Q: The target is a macro domain-containing protein from Eumetazoa.

Target sequence: MPLNFREIHGDLFSASSNTSLAHCVSRDMCMGKGIATLFRDKFGQIDELKSQNVPIGDCAYITADDRCVFYLVTKEKYFHKPTMTTLESSLRIMRDLCMKNNVHHLAMPRIGCGLDKLNWNQVSKLIQHVFAEDDIEITIYTI

Starting binder: GMSKKERERLLDFFEVVLKEAEKEEPELKKLDFEAENFDIDKFFGLVRRYLRKAKKKGSGIEEVIKFVDENLDKLKAWLSSDDN

The two are predicted to dock like this:
Amino acid sequence: MPLNFREIHGDLFSASSNTSLAHCVSRDMCMGKGIATLFRDKFGQIDELKSQNVPIGDCAYITADDRCVFYLVTKEKYFHKPTMTTLESSLRIMRDLCMKNNVHHLAMPRIGCGLDKLNWNQVSKLIQHVFAEDDIEITIYTI
Amino acid sequence: GMSKKERERLLDFFEVVLKEAEKEEPELKKLDFEAENFDIDKFFGLVRRYLRKAKKKGSGIEEVIKFVDENLDKLKAWLSSDDN
């Protein structure tokens, strides 16, 4: 079945317990602000994530219950800016991990926003391009 | 504009300032850099507020404070731009 891509208003953490989650982080794993604090508080395993030693342009992940939680590593420090190239690289690795782990439901916020200064229309099209032929439902949560 | 090398140096000095400013400015620590409604003018306003305080009372990092203060408008322009 092809990609099902949708955007909805709501709380990302209201997604079902078997829906995999993703968000962007810096390589230093400084998860002290915004939605990253909720990921840290809910799922923990920060020492495990750091031990994966994931470079910029790659993707770390952990498992929680019956789902994956993906951490797209797109920049060095939390106040830096990524590029579309590093984001694409991270997304393609996440796609490979989704295939490996049989992920069919994935939820994320509008990544690349705020200080990252990426254009959401371009990011949205990139996500859809990367996952275009996969049997996956991707839901973007906005407040 | 800034060369890539000059930008990296400015960002390193800015990190030092930002870490100290977050200790002194609670509003700065609470900003969500990933939010769609992230207010870059508010962010830099809080940084400028810290820099004014640090220059008056001393900081132990006066050369870093001076360098960042002198280049803050350039940094804001770059962070505000689409040029990643």
């Amino acid at each position: 079945m092809p990609l099902n891509f949708r955007e909805i208003h709501g709380d990302l953490f209201s997604a079902s317990s078997n829906t995999s989650l993703a968000h962007c982080v810096s390589r230093d794993m400084c998860m002290g602000k915004g939605i990253a604090t909720l990921f840290r508080d809910k799922f923990g395993q920060i020492d495990e994530l750091k031990s994966q030693n994931v470079p910029i342009g790659d993707c770390a992940y952990i498992t929680a219950d019956d789902r994956c939680v993906f951490y797209l590593v797109t920049k060095e420090k939390y106040f830096h800016k990524p590029t579309m190239t590093t984001l694409e690289s991270s997304l393609r690795i996440m796609r490979d991990l989704c295939m490996k782990n049989n992920v069919h439901h994935l939820a994320m916020p509008r990544i690349g926003c705020g200080l990252d200064k990426l254009n959401w229309n371009q990011v949205s099209k990139l996500i859809q391009h990367v996952f275009a032929e996969d049997d996956i439902e991707i839901t973007i949560y906005t407040i | 504009g800034m060369s890539k090398k000059e930008r990296e140096r400015l960002l390193d000095f800015f990190e030092v300032v930002l870490k100290e400013a977050e200790k002194e400015e609670p509003e700065l620590k609470k900003l969500d850099f990933e939010a769609e409604n992230f207010d870059i003018d508010k962010f830099f306003g809080l940084v400028r507020r810290y820099l004014r305080k640090a220059k008056k009372k001393g900081s132990g990092i006066e050369e870093v404070i001076k360098f960042v203060d002198e280049n803050l408008d350039k940094l804001k322009a770059w962070l505000s731009s689409d040029d990643n």

A: Every structure and every effect on binding here is a computational judgment from a structure prediction model, not a measurement.

Q: What happens with binder substitutions Lys30 to Glu, in helix 2, and Glu34 to Gln, in the following loop?

A: Predicted binding is improved, and this candidate becomes the current lead. Glu34 only grazes the target, whereas Gln34 hydrogen bonds to the backbone of target Cys24. Position 30 loses a faint contact with target Lys33, and binder Asn84 loses contacts too. The new bond may help, as may removing a positive charge near a lysine, but their effects cannot be separated.

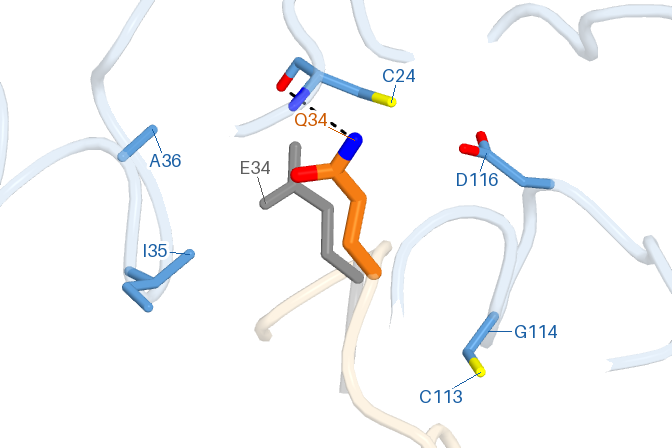
Glu34 to Gln near target Cys24, Ile35 and Cys113, with the old side chain gray, the new one orange and target residues blue. In every panel, a dashed line is a polar contact in that particular model; the description keeps to bonds found in a majority of the models.

Q: What about Leu11 to Trp in helix 1, with Leu31 to Trp in the loop?

A: The model finds this candidate far less likely to bind. Leu11 rests against target Phe79 and His80, and Leu31 brushes target Lys33 and Gly34. With both tryptophans, the binder cannot be placed reliably. Perhaps one or both rings are too bulky.

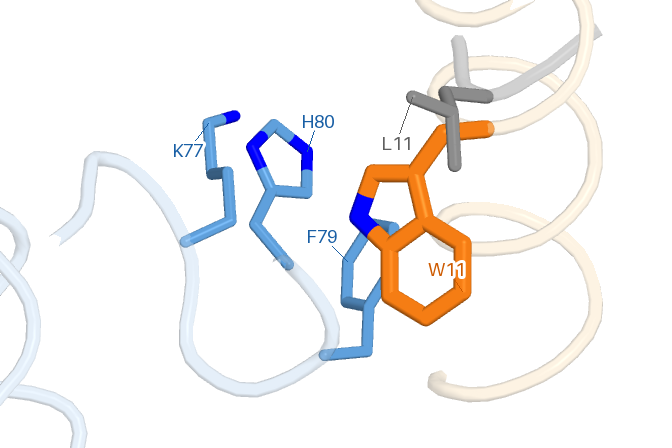
Leu11 to Trp, overlaid on the earlier pose, beside target Lys77, Phe79 and His80.

Q: And Leu79 to Tyr, in helix 4?

A: Predicted binding is greatly improved, making this the current lead. Tyrosine keeps leucine's contacts with target Lys81 and Leu115 and adds a hydrogen bond to the backbone of target Phe79. The site seems to suit a side chain with a hydrophobic body and a polar tip.

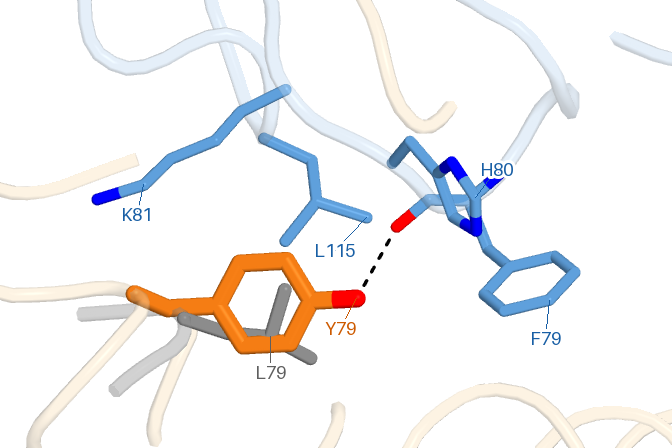
Leu79 to Tyr among target Phe79, Lys81 and Leu115.

Q: What does Asp82 to Asn do in the binder's tail?

A: Predicted binding is essentially unchanged, so the current lead stays. Asp82 has no lasting contact, and Asn82 only skims target Lys117, which suggests the charge here matters little.

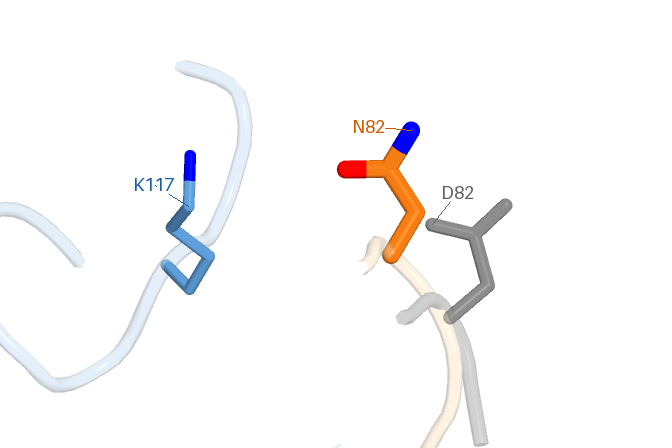
Asp82 to Asn near target Lys117.

Q: How about Phe33 to Trp in the loop, plus Asp83 to Tyr in the tail?

A: The pair is predicted to bind much worse and is dropped. Trp33 retains the contacts with target Lys33, Tyr78, Phe79 and Leu115, and position 83 keeps its backbone hydrogen bond to target Lys81. Binder Glu22 stops leaning on target Tyr78, hinting at crowding, but the contacts hardly explain so large a loss.

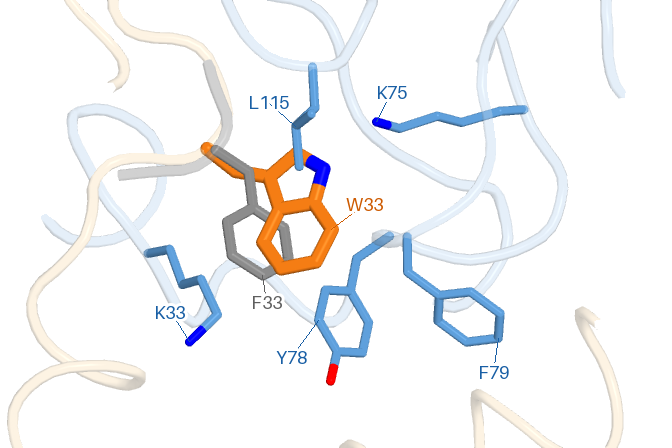
Phe33 to Trp among target Lys33, Tyr78, Phe79 and Leu115.

Q: What follows from Lys19 to Met in helix 1, together with Tyr79 to Leu?

A: Predicted binding is sharply reduced. Leu79 cannot make tyrosine's hydrogen bond to the target Phe79 backbone, and binder positions 19 and 22 both lose packing against target Tyr78. Binder Glu15 also comes near the like-charged target Asp28. Undoing the earlier tyrosine gain probably accounts for much of this, though Met19 may contribute.

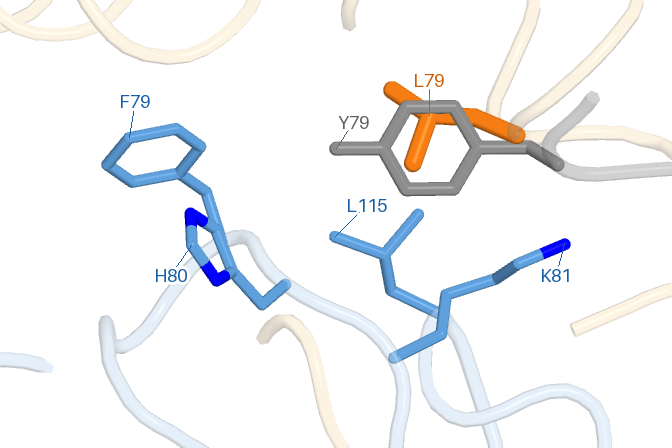
Tyr79 to Leu beside target Phe79, Lys81 and Leu115.

Q: And Ile40 to Glu in helix 3, combined with Asp82 to Asn?

A: This candidate is predicted to bind better, and both substitutions enter the current lead. Ile40 scarcely reaches target Leu115, while Glu40 forms a salt bridge with target Lys117. Binder Asp32 and Glu36 also gain hydrogen bonds to the backbones of target Ile35 and Ile143, respectively. Since Asn82 has no stable contact and changes little alone, Glu40 is the likelier cause.

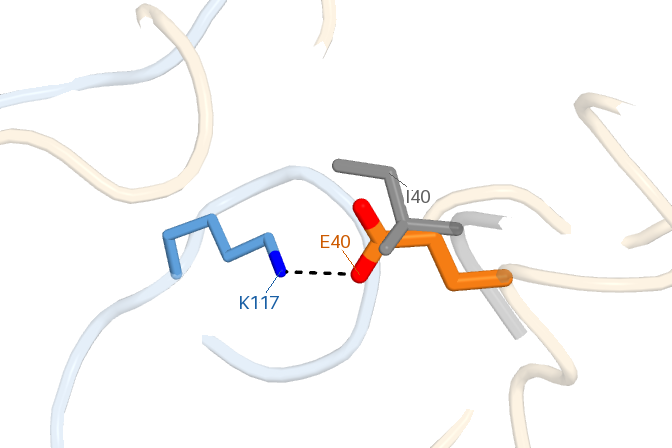
Ile40 to Glu with target Lys117.

Q: What about Glu15 to Tyr in helix 1 and Ser81 to Tyr in the tail?

A: Binding becomes far less likely, by the model. Tyr15 lies against target Tyr78 and Phe79 but gives up glutamate's salt bridge with target Lys77. Position 81 keeps its backbone hydrogen bond to target Lys81, while binder Asp83 loses its own. The missing charge pair is a plausible cause, although either tyrosine could be responsible.

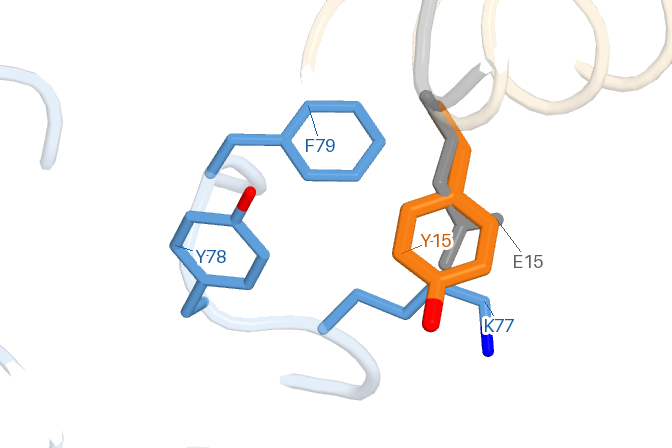
Glu15 to Tyr near target Lys77, Tyr78 and Phe79.

Q: How do Ala35 to Gly in the loop and Asn84 to Arg at the binder's end fare?

A: They reduce predicted binding and are not kept. Gly35 forms a backbone hydrogen bond with target Gly114. Where Asn84 touches target Thr83, Arg84 also bonds to the backbones of target Pro82, Asp116 and Lys117, but brings positive charge near target Lys81. That repulsion, or glycine's flexibility, may outweigh the added contacts.

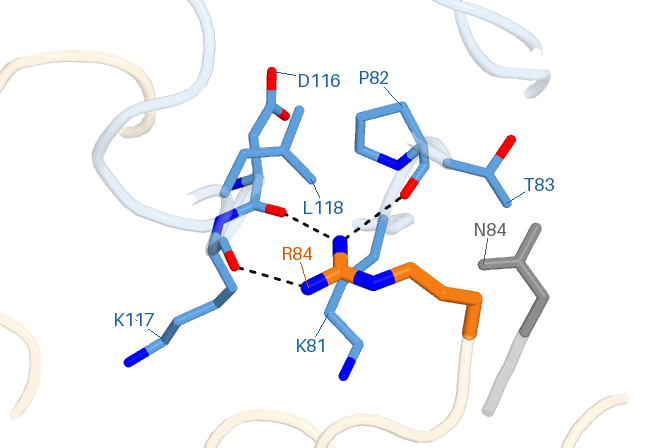
Asn84 to Arg among target Lys81, Pro82, Thr83, Asp116 and Lys117.

Q: What happens with Gln34 to Asp and Tyr79 to Lys?

A: Predicted binding is far worse. In the current lead, Gln34 hydrogen bonds to target Asp116, and Tyr79 sits by target Lys81 and Lys117. The candidate has no trustworthy modelled arrangement, but each substitution could put like charges together.

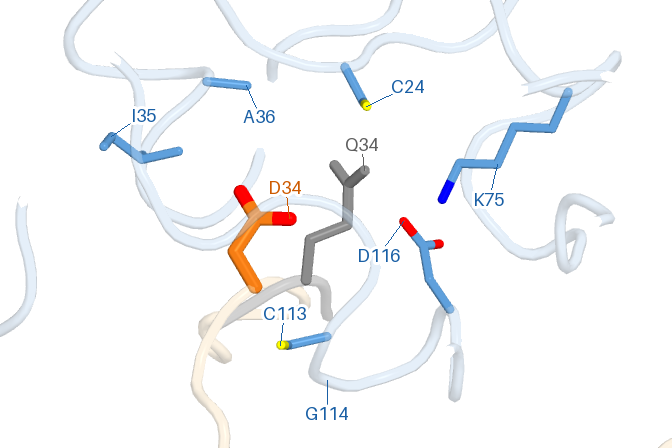
Gln34 to Asp near target Cys24, Lys75 and Asp116.

Q: And Phe33 to Ile, with Ser80 to Lys in helix 4?

A: This candidate is much less likely to bind, by the model. Neither new residue holds a contact, so position 33 loses both its packing and its backbone hydrogen bond with target Leu115. Binder Glu22, Lys29 and Glu36 lose contacts as well. Isoleucine may fit poorly, or Lys80 may be repelled by target Lys117, which Ser80 lightly touches.

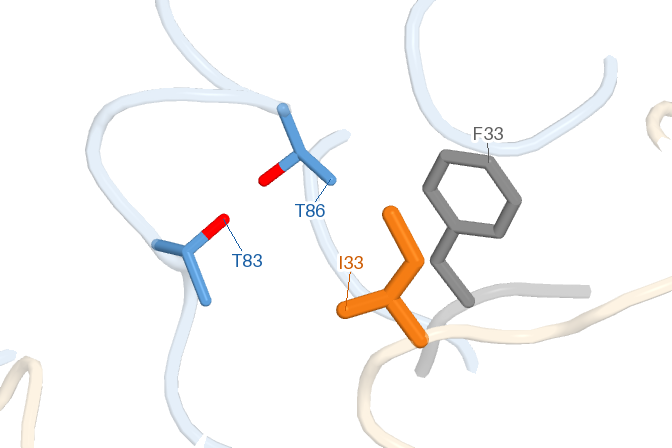
Phe33 to Ile, with the old binder overlaid on the new pose, and target Thr83 and Thr86.

Q: What does Phe38 to Leu do, in the loop before helix 3?

A: It greatly reduces predicted binding. Phe38 covers target Gly114 and Leu115, and with leucine the model finds no dependable placement. Hydrophobicity alone seems insufficient here, perhaps because a broad, flat ring fits better over the glycine backbone.

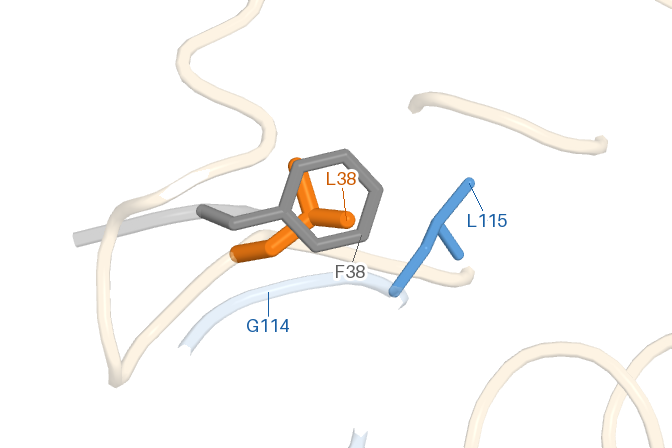
Phe38 to Leu, overlaid on the earlier pose, beside target Gly114 and Leu115.

Q: How about Lys29 to Ala in helix 2?

A: Predicted binding stays about level, and the current lead keeps lysine. Both residues hydrogen bond to target Lys33 through their backbone, which probably makes the side chain dispensable.

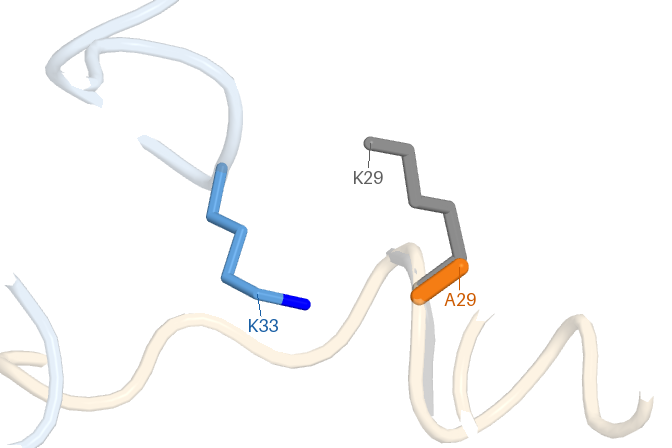
Lys29 to Ala beside target Lys33.

Q: And Ser81 to Glu?

A: There is little change in predicted binding, so it is not carried forward. The backbone hydrogen bond to target Lys81 survives, while binder Asp83 trades its backbone bond to that lysine for a salt bridge, apparently an even exchange.

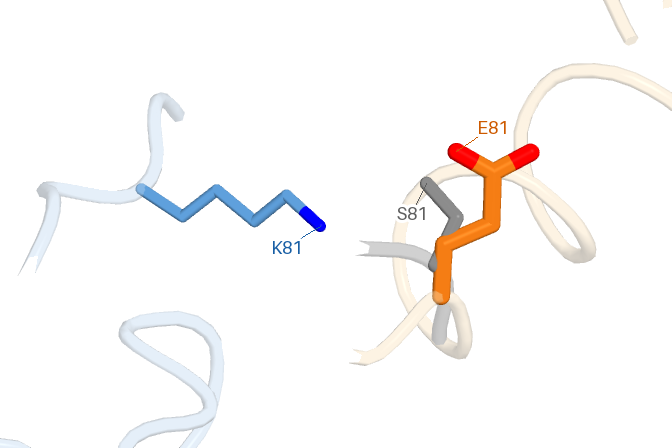
Ser81 to Glu beside target Lys81.

Q: What about Phe33 to Gln together with Phe38 to Gln?

A: The candidate is predicted to bind far worse. Both rings contact target Leu115 in the current lead, and with polar amides in their place no reliable complex emerges. Given the result with Leu38, losing Phe38 could be enough to explain this.

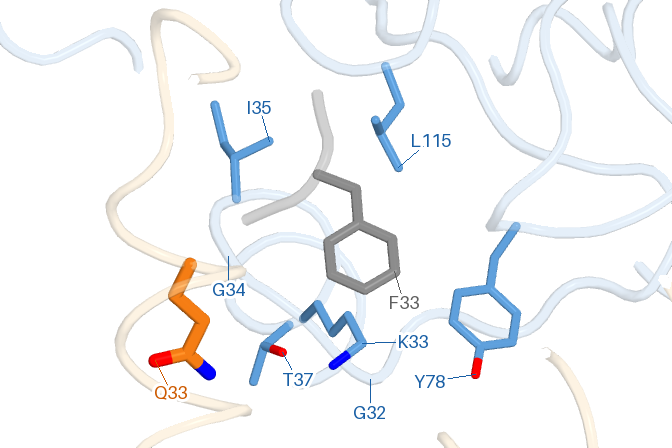
Phe33 to Gln, overlaid on the earlier pose, near target Lys33, Tyr78 and Leu115.

Q: How does Glu22 to Met, in helix 1, fare?

A: Predicted binding is about the same, and the current lead stands. Methionine gives up a salt bridge with target Lys33 and a hydrogen bond to target Tyr78, but nestles against both residues. That packing, plus a new backbone hydrogen bond from binder Leu31 to target Lys33, may compensate.

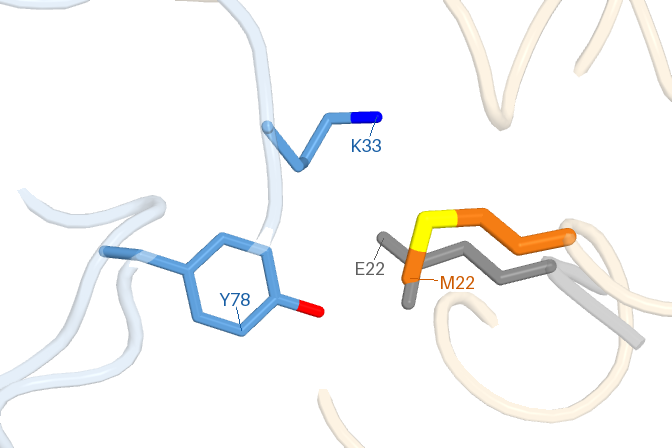
Glu22 to Met with target Lys33 and Tyr78.

Q: And Phe33 to Val?

A: This leaves predicted binding roughly unchanged and is not adopted. Valine loses target Lys33 and Phe79 but still touches target Tyr78 and Leu115, keeping the backbone hydrogen bond to the latter. Binder Leu18, Glu22 and Lys29 lose contacts, while Gln34 gains a hydrogen bond to target Lys75. The ring therefore seems optional, so its absence alone cannot explain the result with Ile33 and Lys80.

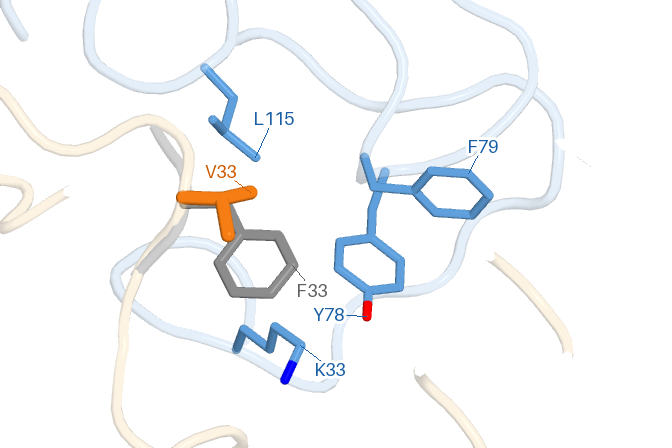
Phe33 to Val among target Lys33, Tyr78, Phe79 and Leu115.

Q: Which design is best overall?

A: The one carrying Lys30 to Glu, Glu34 to Gln, Ile40 to Glu, Leu79 to Tyr and Asp82 to Asn. It is predicted to bind far better than the start, with a confidently modelled interface.

Final binder: GMSKKERERLLDFFEVVLKEAEKEEPELKELDFQAENFDEDKFFGLVRRYLRKAKKKGSGIEEVIKFVDENLDKLKAWYSSNDN

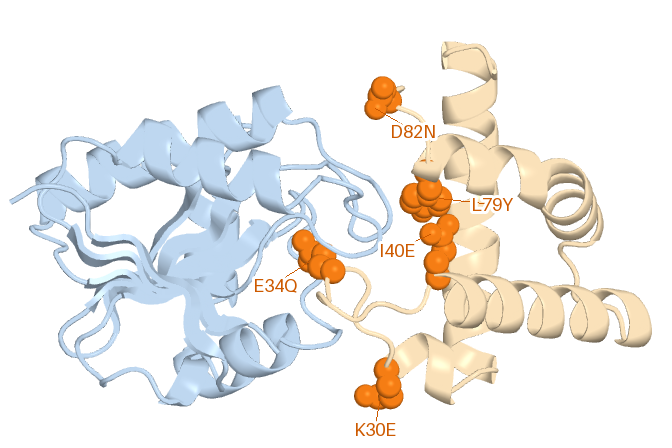
The whole final complex, with the target pale blue, the binder pale orange and side chains that differ from the start as orange spheres.

Q: What does this target want from a binder?

A: The predictions favor hydrophobic cover over target Tyr78, Phe79, Gly114 and Leu115. The clearest preferences are the ring of binder Phe38 and a tyrosine at binder position 79, which both packs and hydrogen bonds. Binder position 33 accepts phenylalanine or valine. Binder Leu11, Phe14 and Leu18 also cover target Phe79, though none is varied alone.

Around that patch, the predictions favor acidic partners for the target's lysines, with binder Glu15 facing Lys77 and binder Glu40 facing Lys117, and a neutral binder Gln34 beside target Asp116. These preferences rest on paired substitutions, so they are less certain. Binder positions 22, 29, 81 and 82 tolerate the single changes tried.

The model argues against replacing Phe38 or Tyr79 with leucine. More tentatively, it disfavors adding bulky rings at binder positions 11, 31 and 33, or placing positive charge near target Lys81 and Lys117.